The starting design is a nanobody that lies across the helices and N-terminal loop of a carboxymuconolactone decarboxylase-like domain-containing protein from Clostridia. All structures and binding effects here are computed, not measured, and may be mistaken.

The target, possibly one domain of the full protein: MPNFPPFVQALEKRDPELYEAVTKVIEVAMKPGALDEKTKVFICLALDAYIGSERGVMALAKRARELGATEEELKEVLRIPYYVSGSRPLISANNAFAEQD

The starting nanobody: QVQLQESGGGLVQAGGSLRLSCAASGNLSSAASMGWYRQAPGKEREFVAGIDSGLKAYYADSVKGRFTISRDNAKNTVYLQMNSLKPEDTAVYYCAVTYMGFSGYGDEYRYWGQGTQVTVSS

Folding the sequences together gives this model.
Amino acid sequence: MPNFPPFVQALEKRDPELYEAVTKVIEVAMKPGALDEKTKVFICLALDAYIGSERGVMALAKRARELGATEEELKEVLRIPYYVSGSRPLISANNAFAEQD
Amino acid sequence: QVQLQESGGGLVQAGGSLRLSCAASGNLSSAASMGWYRQAPGKEREFVAGIDSGLKAYYADSVKGRFTISRDNAKNTVYLQMNSLKPEDTAVYYCAVTYMGFSGYGDEYRYWGQGTQVTVSS
């Protein structure tokens, strides 16, 4: 069994220097700490929704439910990437009115 | 190179108990959770219980109060104590390692043992 996901584990032979750096980042970011696994999965879910990864969103929602996430929690998590995505057009739109103070 | 070896399955009467064990050989990242899934014939594999390297445990609703997961980090071994067993608990039980990650590619992030049969007779 590999120690890391397949796309990371493939680096071990191809580029060992990069493999060492990437695996350290994964452990620092994802080891249990102040945030529990459910919370970290929620963050990953929101990020995958922002990116538009359908496979990622489906898998992370399933994982979240395994960890006890409620449907209300999932709805709240998924509103955030929609809100964040909308900020860029709103910011840009203000430039059309820059002369008006 | 890391392998998962399950043990402890068998046949038991309803109301009985079994204890499953799963040992991981090799290096296991502190970012990985260990846990148990089960698959009954003709059904999809379903989550049963999980435990992270900080020993926080999670349970499916169908087993809460009846099953207890525990983990020995020094031995890279996870245990599932199954009490008050019901015929609907009959399944092949799989040990799994799950990586919390940026992108959940399903089974690519989850590594499986070969499974151990649990049969609960009425």
């Amino acid at each position: 069994m590999p120690n890391f996901p397949p796309f990371v584990q493939a680096l071990e032979k191809r580029d060992p220097e990069l493999y060492e750096a990437v695996t350290k980042v994964i452990e620092v970011a994802m080891k249990p700490g102040a945030l529990d696994e459910k919370t970290k999965v929620f963050i990953c879910l929101a990020l995958d929704a922002y990116i538009g990864s359908e496979r990622g969103v489906m898998a992370l929602a399933k994982r979240a439910r395994e960890l006890g996430a409620t449907e209300e929690e999932l709805k709240e998590v998924l509103r955030i990437p929609y809100y964040v995505s909308g900020s860029r057009p709103l910011i840009s739109a203000n430039n059309a009115f820059a002369e008006q103070d | 190179q890391v392998q998962l070896q399950e043990s402890g399955g068998g046949l038991v009467q309803a109301g009985g108990s079994l204890r499953l064990s799963c040992a991981a050989s090799g290096n296991l990242s502190s970012a990985a959770s260990m846990g148990w899934y089960r698959q009954a014939p003709g059904k999809e594999r379903e989550f049963v219980a999980g435990i992270d390297s900080g020993l926080k445990a999670y349970y499916a609703d169908s087993v809460k109060g009846r099953f207890t997961i525990s983990r020995d980090n020094a031995k890279n071994t996870v245990y599932l104590q199954m009490n008050s067993l019901k015929p609907e608990d009959t399944a092949v039980y799989y040990c799994a390692v799950t990586y919390m990650g940026f992108s959940g590619y399903g089974d690519e992030y989850r590594y499986w043992g070969q499974g151990t049969q649990v049969t609960v007779s009425s």

Numbering runs sequentially along each chain, not by an antibody scheme. CDR3 reaches from the target's N-terminal loop (N3 to P5) to its helical residues M30, L47 and R63. CDR1 hydrogen-bonds to target E27 and E37, CDR2 rests near P32 and D36, and the framework meets R63 and E66. Each trial alters the best design so far, called the parent.

## Trial 1: positions 102 and 109

What do F102G and Y109F do in CDR3, where F102 rests on target L47 and Y109 on P5 and F7?

Predicted binding is reduced, and the variant has no reliable pose. Glycine removes an entire hydrophobic ring, plausibly a greater loss than the hydroxyl at 109, though the two are not tested apart.

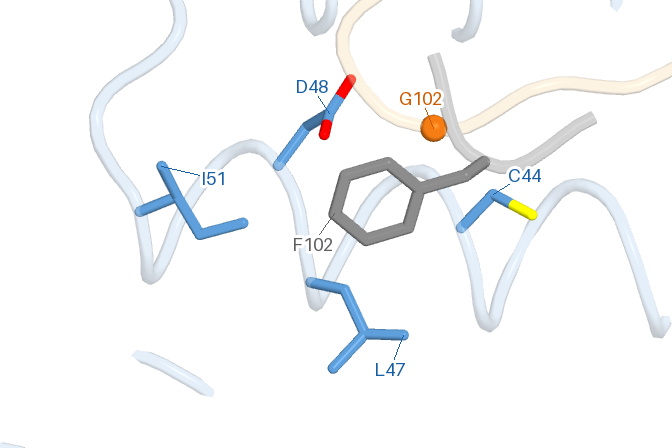
F102G near target C44, L47, D48 and I51, with the old side chain gray, the new one orange and target residues blue. Dashes in these pictures mark polar contacts in a single prediction; the text follows the consensus of the predictions, so the two can differ.

## Trial 2: positions 58 and 99

Y58 lies against target E37 and L67, while Y99 covers N3 to P5 and hydrogen-bonds to that loop's backbone. What follows from Y58M with Y99N?

The pair is predicted to destabilize the complex. The pose is uncertain, but giving up two broad aromatic faces probably costs packing.

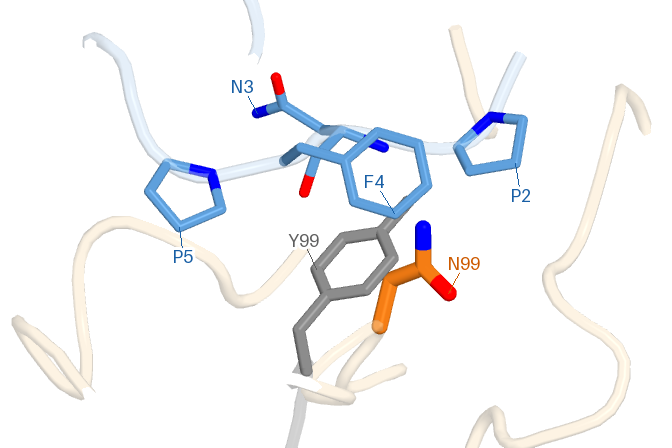
Y99N beside target P2, N3, F4 and P5.

## Trial 3: positions 28 and 58

How does the binder take L28N, in a CDR1 residue that grazes target N3, together with Y58F, in the CDR2 ring against E37 and L67?

Predicted affinity is lower, with no dependable model of the contacts. The tyrosine hydroxyl may suit its charged surroundings, or a hydrophobic residue at 28 may support CDR1.

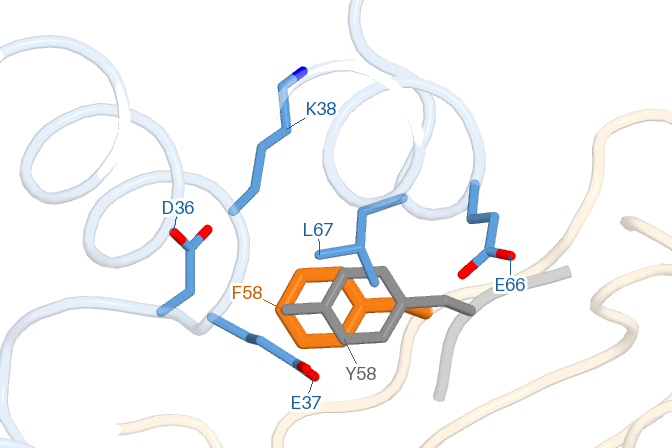
Y58F among target D36, E37, K38, E66 and L67.

## Trial 4: positions 53 and 111

Binder S53 only brushes target P32, whereas Y111 packs against F4 and hydrogen-bonds to its backbone. What about S53D with Y111P?

Predicted binding is reduced, and the binder's placement is unclear. Proline removes the ring and constrains the backbone, while aspartate adds charge near an acidic part of the target. Either could be responsible.

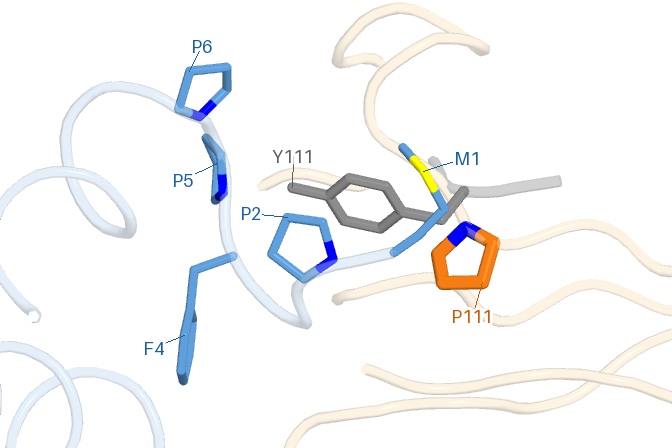
Y111P near target M1, P2, F4, P5 and P6.

## Trial 5: positions 29 and 99

What happens with S29I and Y99R, given that S29 touches target F4 and hydrogen-bonds to E27, and Y99 lines the N-terminal loop?

Together they are predicted to destabilize the complex, and no trustworthy pose emerges. Isoleucine offers E27 no polar partner, and a flexible, charged arginine probably covers F4 and P5 less well than a ring.

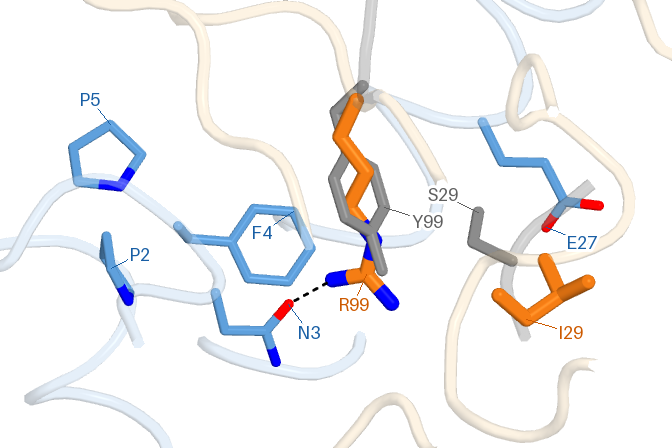
Y99R and S29I with target P2, N3, F4, P5 and E27.

## Trial 6: positions 33 and 98

Binder S33 hydrogen-bonds to target E37, and T98 leans on R63. How do S33D and T98S fare?

Predicted affinity is lower. The pose is unresolved, but aspartate would face another carboxylate in E37, making repulsion a likely cause. Serine also has less surface to offer R63.

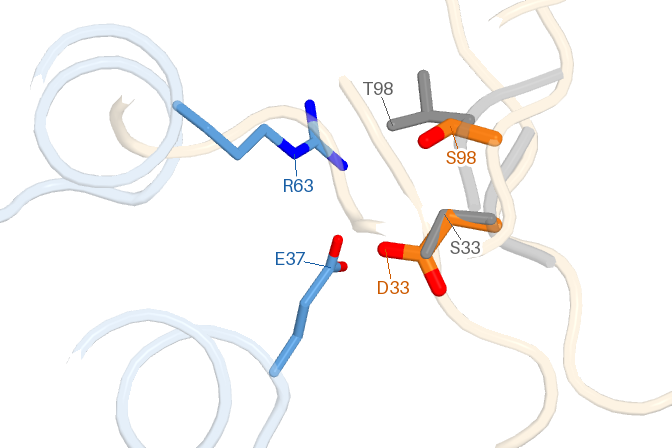
S33D and T98S, laid onto the parent's pose, with target E37 and R63.

## Trial 7: positions 102 and 105

What comes of F102Y and Y105E, at the CDR3 rings touching target L47 and R55 respectively?

Predicted binding is essentially unchanged, so the parent stays. The contacts cannot be read with confidence. Tyrosine preserves the ring at 102 and glutamate could complement R55, but opposing effects might also cancel.

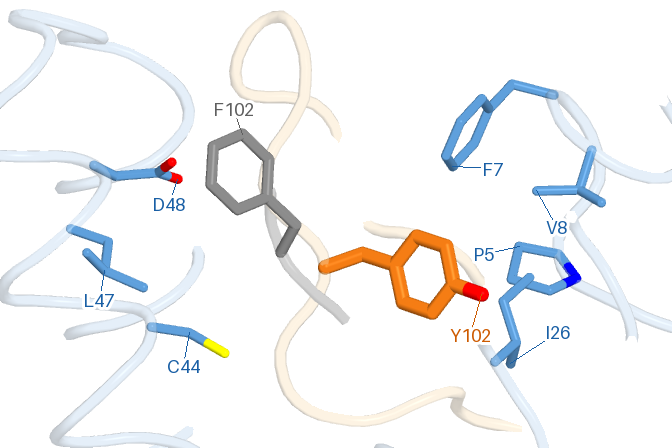
F102Y with target P5, F7, V8, I26, C44, L47 and D48.

## Trial 8: positions 28 and 109

L28 makes glancing contact with target N3, and Y109 sits on P5 and F7. What is the effect of L28I with Y109F?

Predicted binding is improved, and both substitutions enter the parent. I28 still only grazes N3, while F109 lies on target P5 and P6 and binder Y105 moves onto F7. The rings may fit this nonpolar stretch better, though L28I could contribute. Y109F also appeared in trial 1, which points to F102G as the liability there.

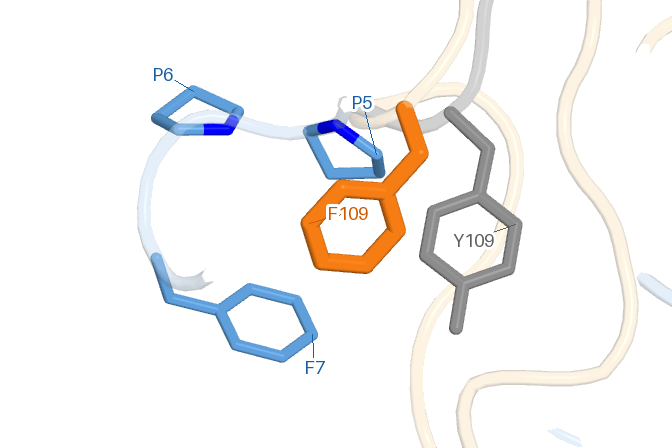
Y109F against target P5, P6 and F7.

## Trial 9: positions 29 and 105

What if S29G and Y105F remove two hydroxyls, one bonded to target E27 and one on the ring now against F7?

Predicted affinity is lower, and the pose is in doubt. Glycine leaves no side chain for E27 or F4 and may loosen CDR1. The share due to Y105F is unknown.

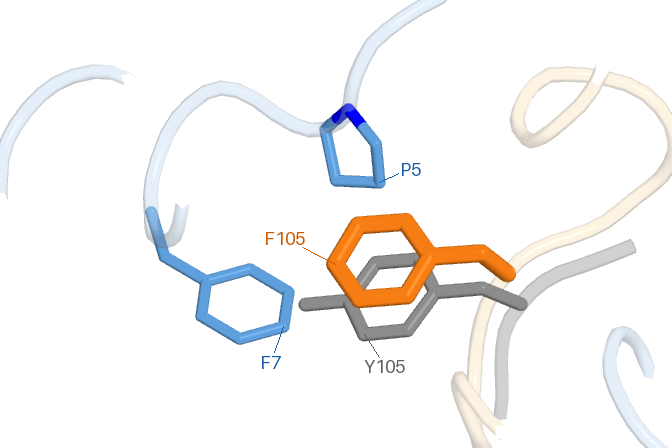
Y105F beside target P5 and F7.

## Trial 10: positions 100 and 107

In this parent, M100 packs against target V41, L60 and R63, and D107 has no persistent partner. What do M100I and D107S bring?

They are predicted to stabilize the complex, and both are carried forward. I100 nestles against target M30, V41 and L60, while S107 hydrogen-bonds to D48 and touches G56 and L60. A branched hydrophobe seems to suit the first patch, and neutral serine can approach D48 where aspartate would probably be repelled.

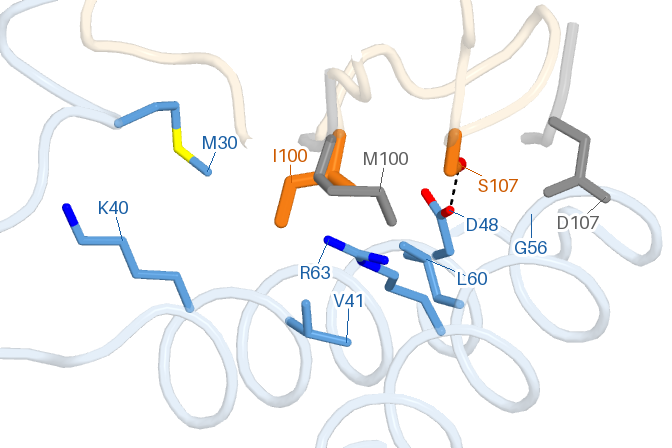
M100I and D107S among target M30, K40, V41, D48, G56, L60 and R63.

## Trial 11: positions 102 and 111

F102 now sits among target P5, F7, V8 and I26, and Y111 still holds F4. How does F102I with Y111N compare?

Predicted binding is reduced. I102 keeps only P5 and F7, N111 has no lasting target contact, and binder I100 trades L60 for R63. The smaller side chains apparently cannot span what the rings covered.

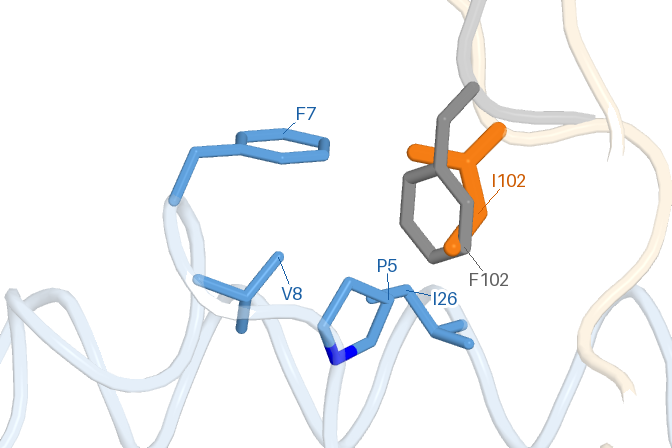
F102I with target P5, F7, V8 and I26.

## Trial 12: positions 26 and 110

What about G26F, where glycine skims target M1, with R110Y, where arginine forms a salt bridge to E66 but lies near the like-charged R63?

Predicted affinity is much lower. F26 packs on target M1 and N3, and Y110 hydrogen-bonds to E66. The salt bridge is gone, however, as are binder N27's backbone bond to N3, T98's contact with R63 and I100's with L60. The charge pair may matter, or the new bulk may displace the loops.

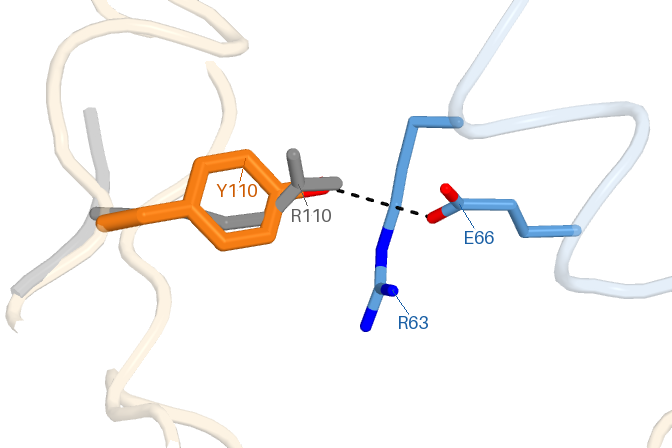
R110Y near target R63 and E66.

## Trial 13: positions 33 and 53

Binder S33 bonds to target E37, and binder S53 now rests on P32. What results from S33R and S53I?

The pair is predicted to destabilize the complex severely, with no credible pose. Arginine complements E37 in charge but may be too long for a space that fits serine. Isoleucine could likewise crowd P32.

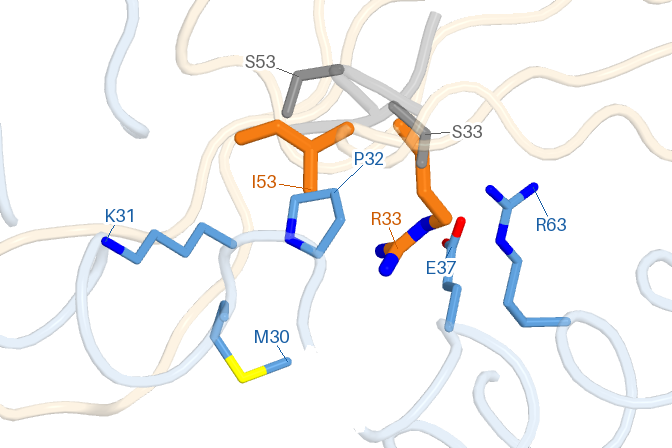
S33R and S53I, laid onto the parent's pose, with target M30, K31, P32, E37 and R63.

## Trial 14: positions 101 and 102

How do the neighbors G101R and F102I behave, with G101 just reaching target C44 and F102 against P5, F7, V8 and I26?

Predicted binding is sharply reduced, and the pose cannot be trusted. F102I accompanied a milder drop in trial 11, so arginine may add a cost by crowding the loop, although the accompanying substitutions differ.

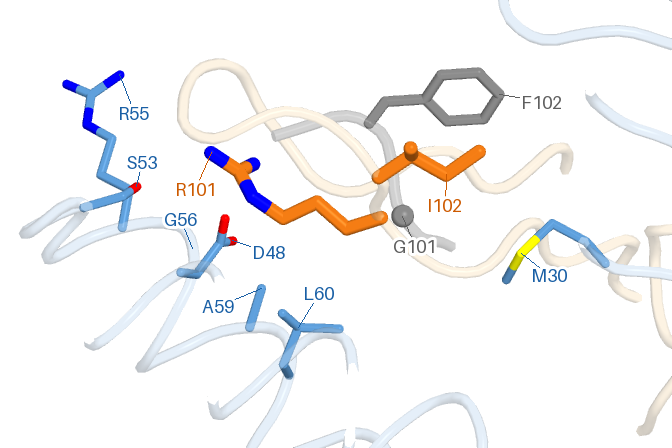
F102I and G101R with target M30, D48, S53, R55, G56, A59 and L60.

## Trial 15: positions 99 and 105

Y99 covers target N3 to P5 and bonds to the N3 backbone, while Y105 has no stable contact in this parent. What do Y99R and Y105I do?

Predicted affinity is far lower, and the arrangement is uncertain. As in trial 5, arginine probably replaces the ring at 99 poorly, though isoleucine at 105 could also distort CDR3.

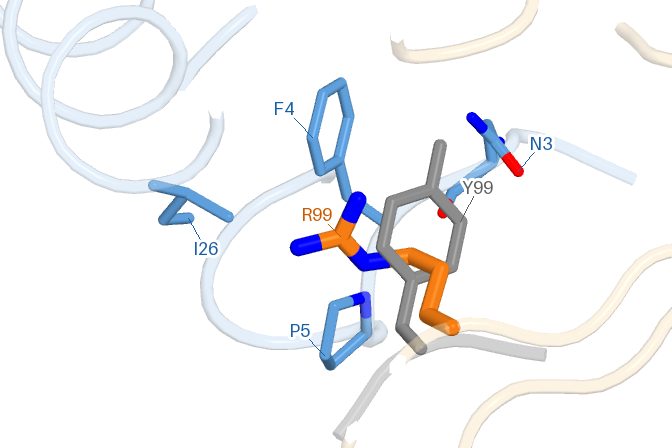
Y99R beside target N3, F4, P5 and I26.

## Trial 16: positions 26 and 100

What follows from G26L, at the glycine skimming target M1, and I100A, at the side chain set against M30, V41 and L60?

Predicted binding is reduced. L26 only brushes target M1 and N3, and A100 scarcely reaches M30 and V41. Alanine likely leaves the hydrophobic patch underfilled, with little compensation from leucine.

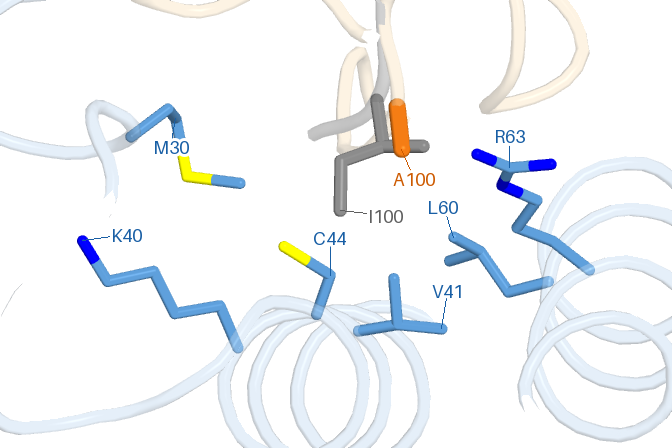
I100A among target M30, K40, V41, C44, L60 and R63.

## Trial 17: positions 99 and 107

Y99 packs and hydrogen-bonds along the target's N-terminal loop, and S107 engages D48, G56 and L60. What happens with Y99W and S107D?

This combination is predicted to destabilize the complex. W99 still covers target N3 to P5 but lacks the backbone bond, D107 loses steady contact, and binder I100 leaves L60. Repulsion from D48 would fit trial 10, though tryptophan may share the cost.

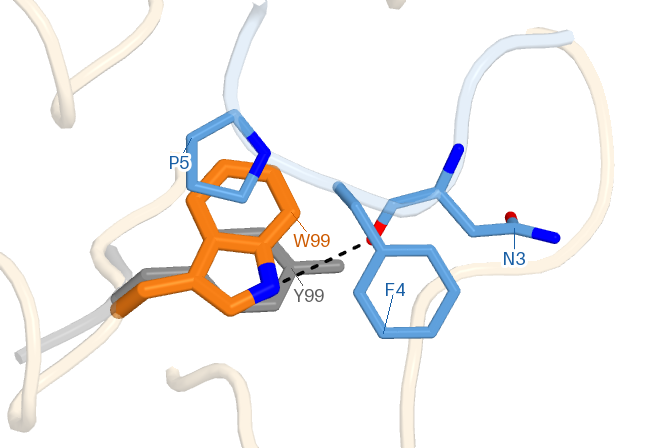
Y99W against target N3, F4 and P5.

## Trial 18: positions 29 and 108

S29 touches target F4 and bonds to E27, and E108 sits near the like-charged E66. How do S29N and E108V fare?

Predicted affinity is much higher, and both join the parent. V108 packs on target A59 and L60. N29 rests against F4 and E27, while binder S30 takes over the hydrogen bond to E27. Binder V2 also gains a backbone bond to M1, although N27 loses its bond to N3. Trading repulsion for hydrophobic packing is a likely benefit, but neither substitution is isolated.

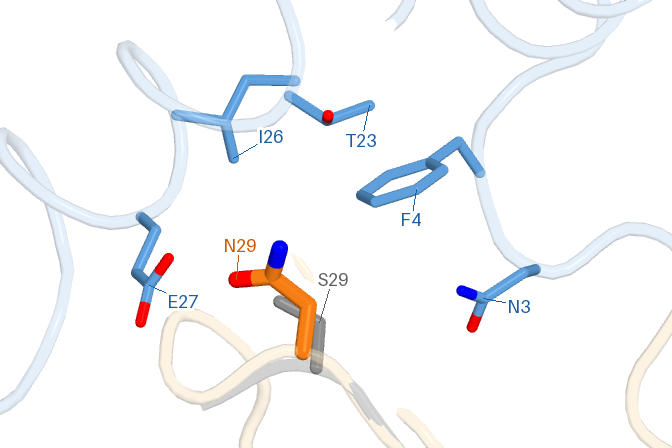
S29N with target N3, F4, T23, I26 and E27.

## Trial 19: positions 106 and 111

G106 lightly touches target R55, G56 and A59, and Y111 now lies on M1 and N3. What comes of G106L with Y111E?

Predicted binding is greatly reduced. L106 packs on target C44, L47 and D48, with a backbone hydrogen bond to D48, but E111 holds no steady contact. Binder S30, A31 and S53 lose their contacts with E27, I26 and P32 respectively. Leucine may gain its packing by shifting the binder, while glutamate forfeits a ring.

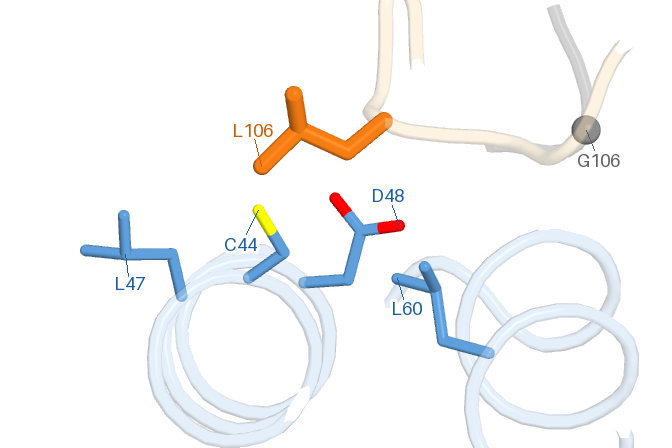
G106L, with the parent laid onto the new pose, near target C44, L47, D48 and L60.

## What the target wants

The best design is that of trial 18, carrying L28I, S29N, M100I, D107S, E108V and Y109F. Its predicted affinity is far higher than at the start, and its interface is modelled with confidence.

Its sequence: QVQLQESGGGLVQAGGSLRLSCAASGNINSAASMGWYRQAPGKEREFVAGIDSGLKAYYADSVKGRFTISRDNAKNTVYLQMNSLKPEDTAVYYCAVTYIGFSGYGSVFRYWGQGTQVTVSS

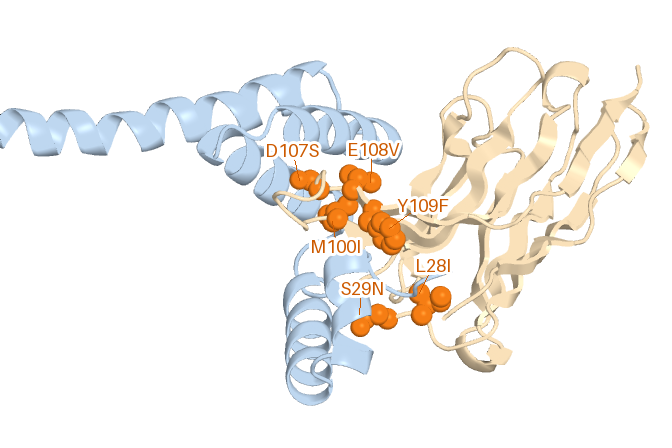
The final complex, with the target pale blue, the binder pale orange and side chains that differ from the start as orange spheres.

Since substitutions came in pairs, preferences at single positions are inferences. The predictions favor aromatic rings against the target's N-terminal stretch: binder Y99 and F102, which also reach I26, along with F109 and Y111. Binder Y105 packs there too but seems more replaceable. On the helices they favor branched hydrophobes, with I100 against target M30, V41 and L60, and V108 against A59 and L60.

Around the target's acids, the predictions favor small, neutral, polar side chains: binder N29 and S30 at E27, S33 at E37, and S107 at D48. They also favor keeping binder R110 paired with target E66, and Y58 against L67.

The changes to avoid, by these predictions, are negative charge facing target E37, D48 or E66, loss of the rings at binder 58, 99, 102 or 111, and shrinking I100. Added bulk at binder G26, S33, S53, G101 or G106 is also disfavored, even where it makes new contacts, probably because it disturbs those already in place.